Engineer: The target is a TIGR04076 family protein from a Candidatus Bathyarchaeota archaeon: MSSKEKYRLVITVKEIRGRCPVYKVGDKITIESPKIIINRTDNLCIHALGAMLSILVPLSHGTSFKQLGLAKKETEKGYIQCLDPGKPYTNGGTVFFEIKREKSLRQTT

The starting binder is a nanobody, numbered sequentially rather than by an antibody scheme: EVQLVESGGGLVQAGGSLRLSCAASGFTFPIIQTTWYRQAPGKEREWVAAIDINGITKYADSVKGRFTISRDNSKNTVYLQMNSLKPEDTAVYYCNVLTAEPDGWQKQYWGQGTQVTVSS

A model of the two together, with the target as the first chain:
Amino acid sequence: MSSKEKYRLVITVKEIRGRCPVYKVGDKITIESPKIIINRTDNLCIHALGAMLSILVPLSHGTSFKQLGLAKKETEKGYIQCLDPGKPYTNGGTVFFEIKREKSLRQTT
Amino acid sequence: EVQLVESGGGLVQAGGSLRLSCAASGFTFPIIQTTWYRQAPGKEREWVAAIDINGITKYADSVKGRFTISRDNSKNTVYLQMNSLKPEDTAVYYCNVLTAEPDGWQKQYWGQGTQVTVSS
């Protein structure tokens, strides 16, 4: 099993369109794969987590945001939405997250 | 009727200060976060500062140390103190309120915006 650089993911609520039962602007979700870092996470919507599951491990191991379809160009940040498309299709809303990669902090606790 | 009224915008020289106000009225449900957004011409709207029901404040990296958000509950007013202003702070500033609805959902309300222009 090859060792590759591991990253912390900091997921921040960038925008809410319509209504959301969970999030406020600036709320964070922190991932150090395979962990959700509870004390650095404000709240975790299980539907939003479901939308992100396929990309969290690849991103934690350095996969390109652009290759995953989460950015327009090669950058160390990308974007994803929650599952709710909002009006006119639901009575809820859509949360947009910004995902940033931070260098591994395994040597600091 | 729900109303959000921003005020305090204007023209200021670089290095100057402005204080924006967002006066809220007509809300029947708890306000859980008030957020200042800004939008410069040709750019996407971005949040810059937020204060929640518990008084916890958050700031975008671009304004940390220069902007301070605060709340006066007796006047239902949230302020944005903007110091050390730069030309890149030029934008329309919008007040946004997030409420806790009885159905367990959260709803957003927007003000009309106030123009801030920072000349060099």
């Amino acid at each position: 099993m090859s060792s590759k650089e591991k990253y912390r993911l900091v997921i921040t609520v960038k925008e809410i369109r319509g209504r959301c039962p969970v999030y406020k602007v600036g709320d964070k979700i922190t991932i150090e794969s395979p962990k959700i870092i509870i004390n650095r996470t404000d709240n975790l919507c299980i539907h939003a987590l479901g939308a992100m599951l396929s990309i969290l491990v690849p991103l934690s191991h350095g996969t390109s945001f652009k290759q995953l379809g989460l950015a327009k160009k090669e950058t160390e940040k990308g974007y994803i939405q929650c599952l709710d498309p909002g009006k006119p299709y639901t009575n809820g809303g859509t949360v947009f997250f910004e995902i940033k990669r931070e260098k591994s902090l395994r040597q600091t606790t | 009727e729900v109303q959000l009224v921003e005020s305090g915008g204007g023209l200021v020289q670089a290095g100057g200060s402005l204080r924006l106000s967002c006066a809220a009225s007509g809300f029947t449900f708890p306000i859980i976060q008030t957020t200042w957004y800004r939008q410069a011409p040709g750019k996407e709207r971005e949040w810059v500062a937020a204060i929640d029901i518990n008084g916890i404040t958050k700031y975008a990296d671009s304004v940390k140390g220069r902007f301070t958000i605060s709340r006066d509950n007796s006047k239902n007013t949230v302020y944005l103190q903007m110091n050390s202003l730069k030309p890149e702070d030029t934008a329309v500033y919008y007040c946004n309120v997030l409420t806790a609805e009885p159905d367990g959902w959260q709803k957003q309300y927007w003000g009309q915006g106030t123009q801030v222009t920072v000349s060099s």

How does it sit?

Analyst: Every structure and outcome here is a computed prediction, not a laboratory measurement. The binder's CDR3 lies along the target's loop from G18 to V25. CDR1 and CDR2 meet the target around K24 to D27, and framework W47 rests on target K14, V25 and G26.

Engineer: Taking the best design so far as the parent each time, does Q108R in CDR3 impair binding?

Analyst: Yes, predicted binding is impaired. Q108 hydrogen-bonds to the backbone of target I16 and G18 and rests against I16. With arginine, the binder has no reliable placement. A longer, positive side chain may be a poor substitute for that amide.

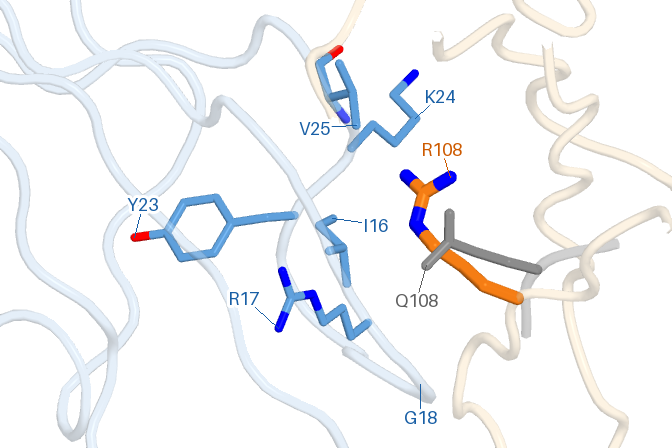
Q108R beside target I16, R17 and G18, with the old side chain gray, the new one orange and target residues blue. Each close-up shows one of several predicted models, with close polar atoms joined by dashes; the text follows the consensus of the predictions, so the two can differ.

Engineer: Is K58Y in CDR2 a gain or a loss?

Analyst: A predicted loss. K58 forms salt bridges with target D27 and D42 and hydrogen-bonds to the G26 backbone. The tyrosine candidate's position is uncertain, plausibly because a neutral ring cannot pair with those acids as lysine does.

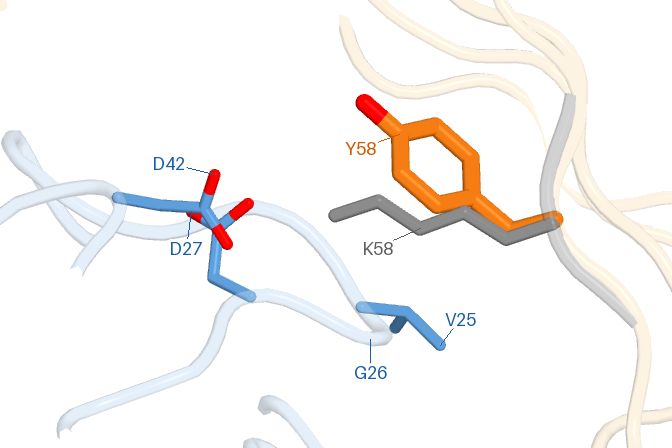
K58Y laid onto the parent's pose, near target G26, D27 and D42.

Engineer: Is binding impaired by G104I in CDR3?

Analyst: No, it is predicted to be preserved. Glycine only grazes target P21, while isoleucine packs against it. The added contact brings no clear benefit, so the parent stays.

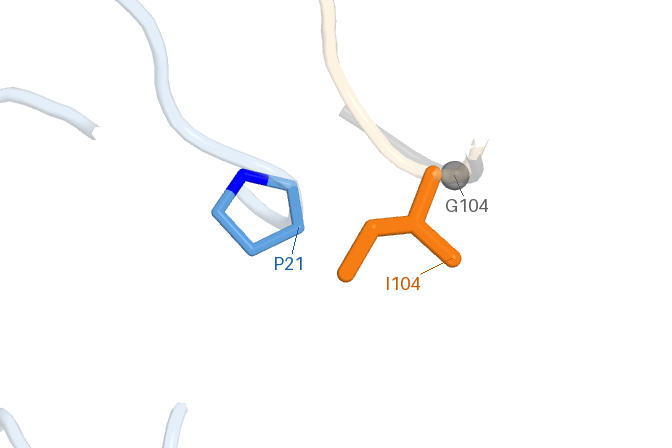
G104I next to target P21.

Engineer: Would Q33E in CDR1 with Q106M in CDR3 bind better or worse than the parent?

Analyst: Worse, by prediction. Q33 lies against target K24 and V25 and hydrogen-bonds to the V25 backbone, while the Q106 side chain bonds to the backbone of target C20 and Y23. The candidate finds no dependable pose. Both substitutions remove an amide hydrogen-bond donor, but their effects cannot be separated.

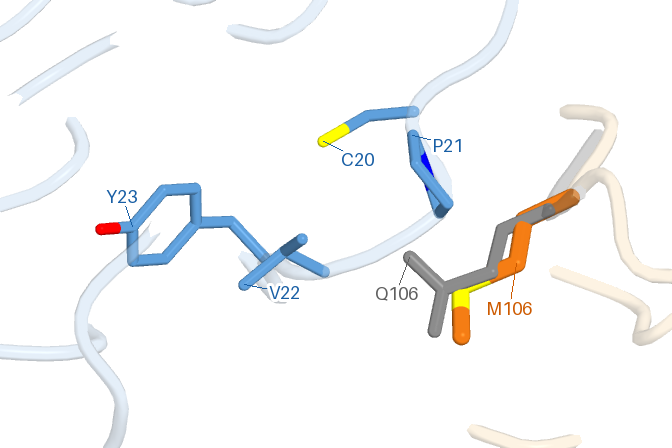
Q106M laid onto the parent's pose, with target C20 through Y23.

Engineer: Summarise the consequence of Q33M with G104L.

Analyst: Reduced binding is predicted, with no trustworthy pose. Methionine cannot reproduce Q33's hydrogen bond to target V25, and leucine adds bulk where glycine just brushes P21. The tolerance of isoleucine at 104 casts suspicion on Q33M, without proving it responsible.

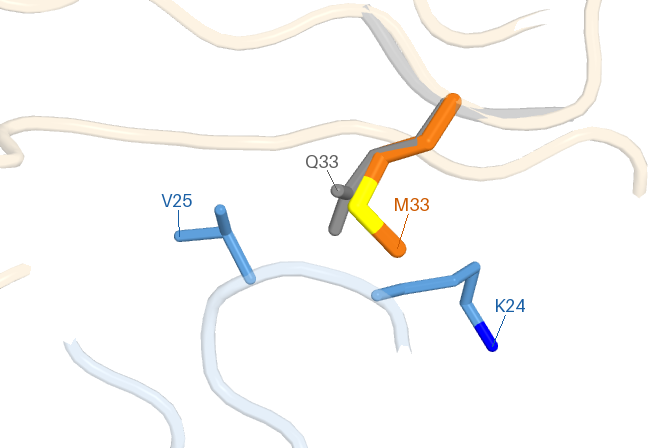
Q33M laid onto the parent's pose, beside target K24 and V25.

Engineer: Where does W105T in CDR3 land relative to the parent?

Analyst: On par in the predictions, so it is not kept. Tryptophan covers target R19, C20, P21 and G92. Threonine touches only R19, but hydrogen-bonds to it, perhaps offsetting the lost packing. Elsewhere, binder T35 meets target V25, and binder K107 comes close to the similarly charged R19.

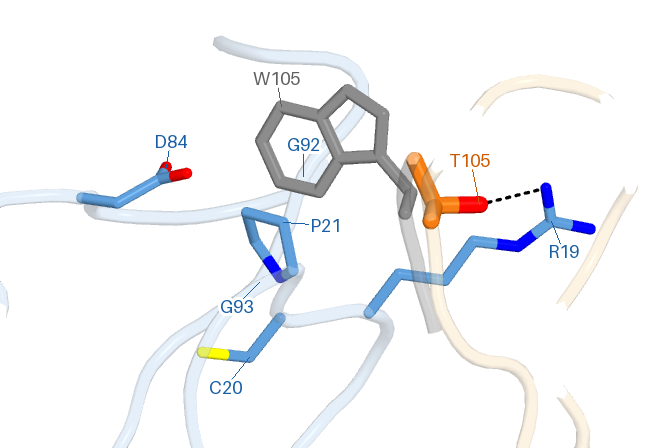
W105T among target R19, C20, P21 and G92.

Engineer: Does W105R impair binding?

Analyst: Yes, binding is expected to suffer, and the docking becomes uncertain. Arginine replaces the ring lying on target R19 and P21 with a positive charge, which R19 probably repels.

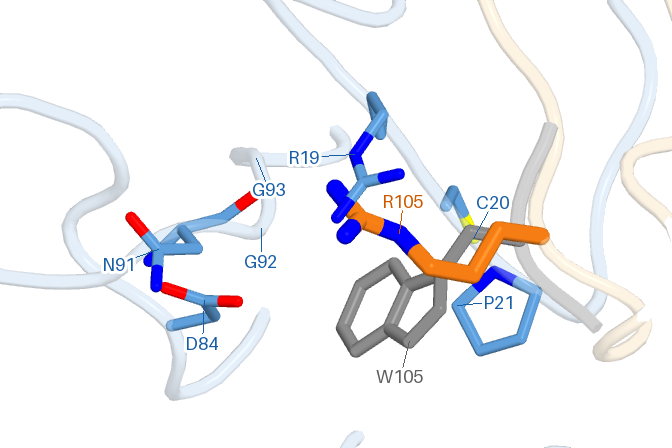
W105R laid onto the parent's pose, near target R19, C20, P21 and G92.

Engineer: Is K107E in CDR3 a gain or a loss?

Analyst: A predicted gain. Lysine lies against target R19, positive beside positive. Glutamate keeps the packing and adds a salt bridge, so the charge reversal likely explains the improvement. This candidate becomes the parent.

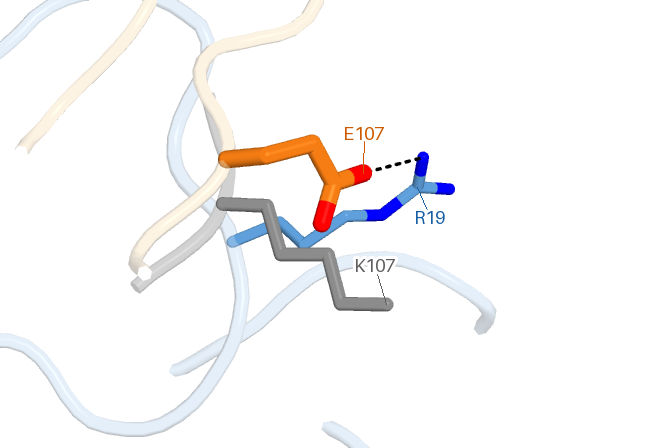
K107E beside target R19.

Engineer: Is binding impaired by D103V with Q108R, both in CDR3?

Analyst: Yes, severely in the predictions, and no pose is convincing. In this parent D103 only skims target R19, while Q108 still bonds to the I16 and G18 backbone. Q108R was already harmful alone, so valine's share is unclear.

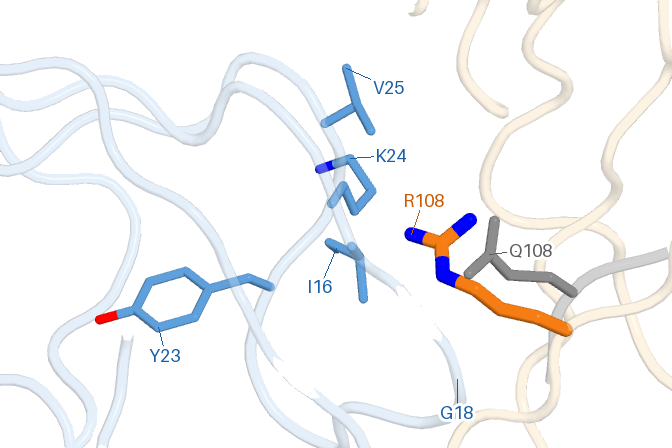
Q108R with target I16, G18 and Y23 through V25.

Engineer: Would E107Y bind better or worse than the parent?

Analyst: Worse, as modelled. Tyrosine still lies against target R19 and hydrogen-bonds to it, but the salt bridge is gone. That suggests the negative charge matters beyond simple contact.

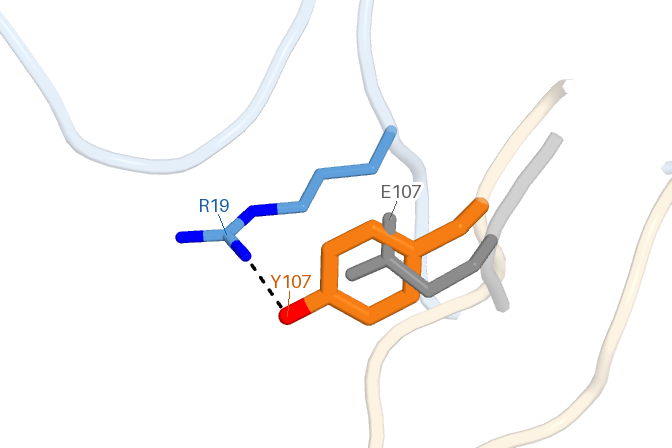
E107Y beside target R19.

Engineer: Summarise the consequence of Q33D.

Analyst: Greatly reduced predicted binding, with no settled pose. An acid near target K24 might look attractive, but Q33's hydrogen bond is to the V25 backbone. Aspartate is shorter and cannot donate a hydrogen bond, so it probably fails to replace that link.

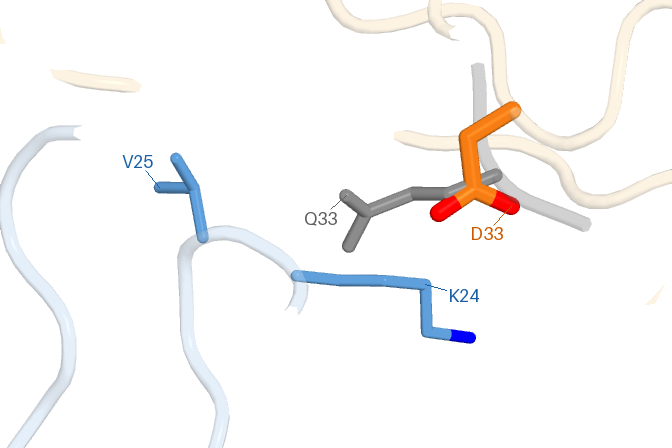
Q33D near target K24 and V25.

Engineer: Where does L98Q with W105Y, both in CDR3, land?

Analyst: Above the parent in predicted binding, and both are carried forward. Glutamine keeps leucine's packing on target K24 and adds a hydrogen bond to the Y23 backbone. Tyrosine retains target R19, P21 and G92, trading C20 for N91. There are costs: binder K58 loses its bonds to target G26 and D42 and nears the positive K24, and binder Q106 loses a hydrogen bond to C20. Neither substitution can take the credit alone.

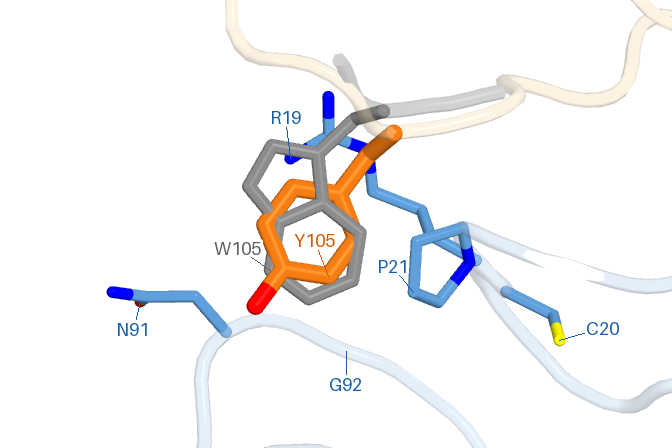
W105Y among target R19, C20, P21, N91 and G92.

Engineer: Does Y105D with E107Q impair binding?

Analyst: Yes, the predicted drop is large. D105 forms a salt bridge with target R19 but gives up the ring's contacts with P21, N91 and G92. Q107 still touches R19 but has no salt bridge, and binder D103 loses the one it makes there in this parent. The main-chain hydrogen bond between binder Q106 and target C20 also disappears.

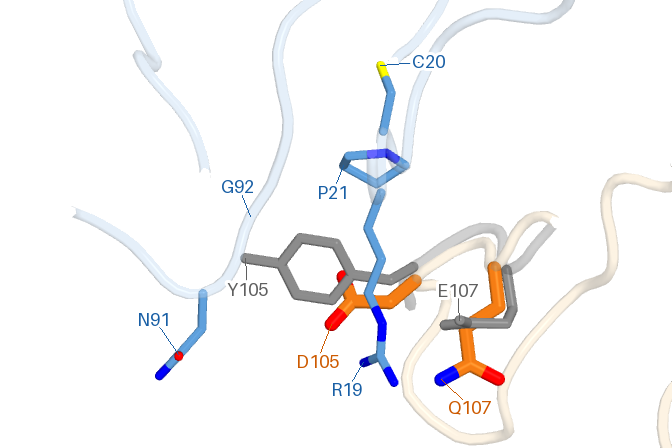
Y105D and E107Q with target R19, P21, N91 and G92.

Engineer: Is Y105D alone a gain or a loss?

Analyst: A large predicted loss, even with E107 retained. Aspartate touches only target R19, and Q106's main-chain bond to C20 again goes. Since small, neutral threonine was tolerated in an earlier parent, size alone is an unlikely explanation. Another acid near binder D103 and E107 may unsettle the loop.

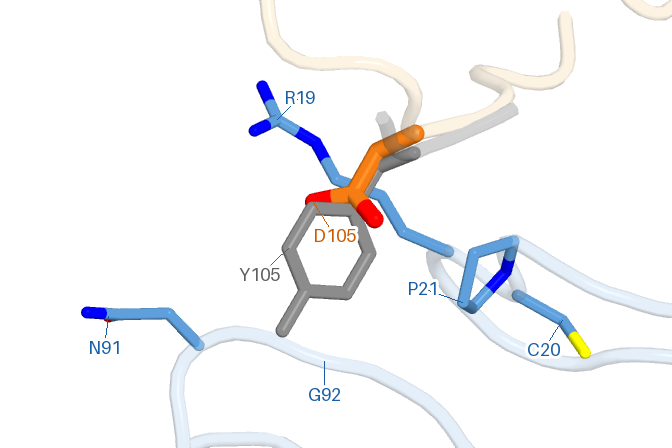
Y105D with target R19, P21, N91 and G92.

Engineer: Is binding impaired by Y105W with E107W?

Analyst: Yes, heavily by prediction, leaving no credible placement. Tryptophan at 105 was workable in earlier parents, so suspicion falls on W107, which adds bulk and cannot form E107's salt bridge to target R19. The pair does not isolate that effect.

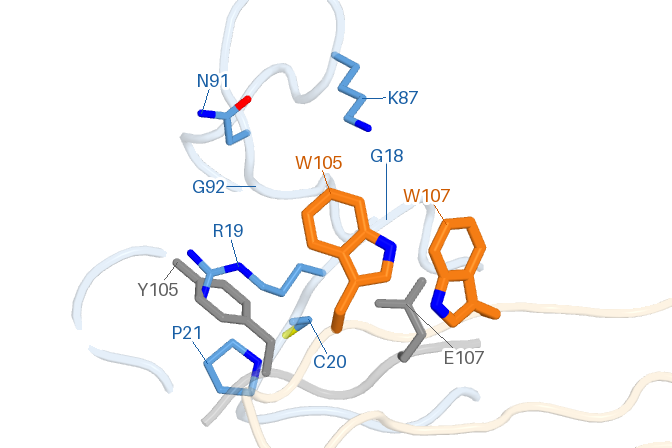
Y105W and E107W near target R19, C20, P21 and N91.

Engineer: Would D103I bind better or worse than the parent?

Analyst: Far worse, according to the prediction. The salt bridge to target R19 goes, and isoleucine makes no lasting contact. Binder Y105 also leaves target N91 and G92, and Q106 swaps its main-chain bond to C20 for a side-chain one. D103 may therefore help position the whole loop.

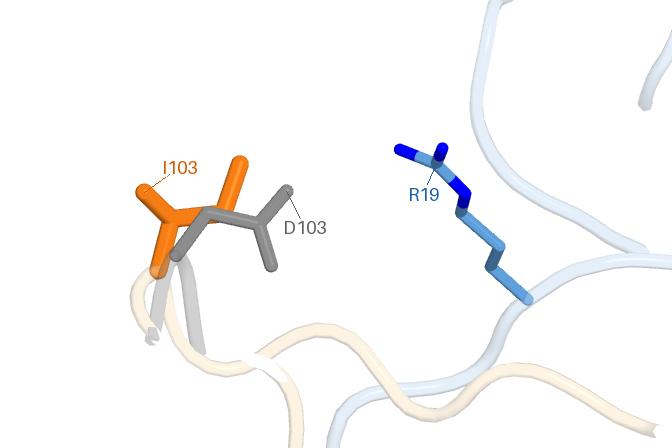
D103I near target R19.

Engineer: Summarise the consequence of Q98F.

Analyst: Sharply reduced predicted binding. Phenylalanine meets target I16, abandoning glutamine's packing on K24 and hydrogen bond to Y23. Binder Q106 loses its hold on target C20, although K58 regains its salt bridge to D42 and moves clear of K24. Leucine sat against K24 here, so the ring's shape may matter as well as the missing bond.

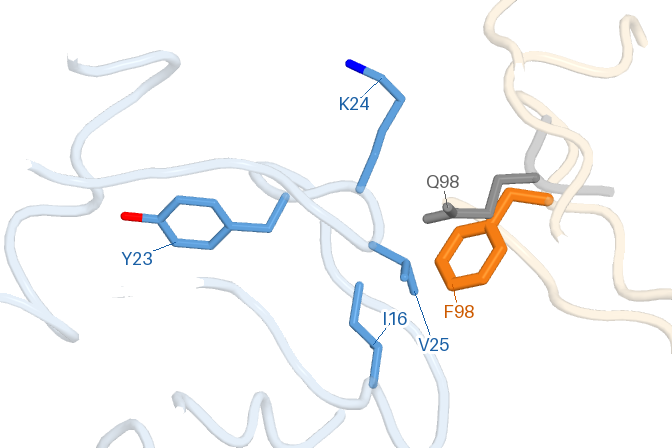
Q98F with target I16, Y23, K24 and V25.

Engineer: Where does Q106Y land?

Analyst: Above the parent in predicted binding, so it is kept. Tyrosine preserves the main-chain hydrogen bond to target C20. In place of glutamine's packing on C20 and bond to the P21 backbone, it spreads across P21, V22, Y23 and K24. Binder Q98 gains a hydrogen bond to the target's V25 backbone, and Y105 now touches C20. Broader packing plausibly seats the loop better.

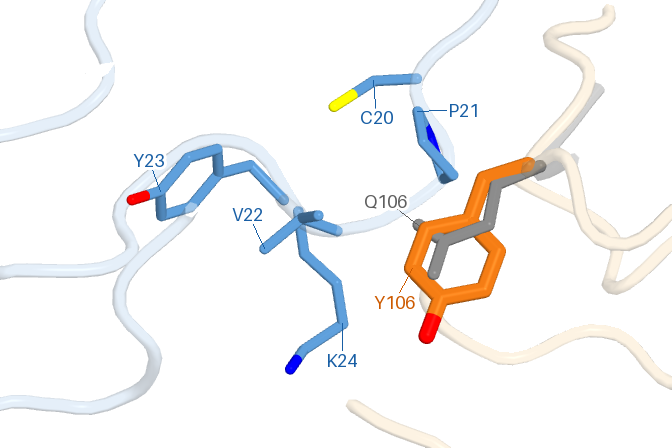
Q106Y along target C20 through K24.

Engineer: Which design is best overall?

Analyst: The one carrying L98Q, W105Y, Q106Y and K107E: EVQLVESGGGLVQAGGSLRLSCAASGFTFPIIQTTWYRQAPGKEREWVAAIDINGITKYADSVKGRFTISRDNSKNTVYLQMNSLKPEDTAVYYCNVQTAEPDGYYEQYWGQGTQVTVSS

It is predicted to bind far better than the start, with a confidently modelled interface.

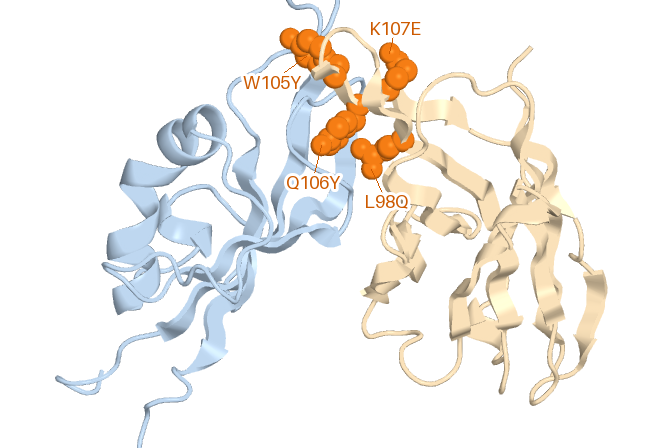
The final complex, with the target pale blue, the binder pale orange and side chains that differ from the start as orange spheres.

Engineer: What does this target want from a binder?

Analyst: The predictions favor acids at binder positions 103 and 107, facing target R19. Between them they favor neutral side chains: tyrosine at 105 over target P21, N91 and G92, though tryptophan and threonine are workable, and tyrosine at 106 along P21 to K24, its main chain bonded to C20.

They also favor glutamines that reach the target's exposed backbone, at 33 for V25, at 98 for Y23 and V25, and at 108 for I16 and G18. Binder K58 pairs with target D27. Binder W47 on target K14, V25 and G26, and the salt bridge from binder D61 to target K100, add contacts whose importance is untested.

The predictions disfavor arginine or aspartate at 105, arginine at 108, aspartate at 33, tyrosine at 58, phenylalanine at 98, and giving up either acid beside R19.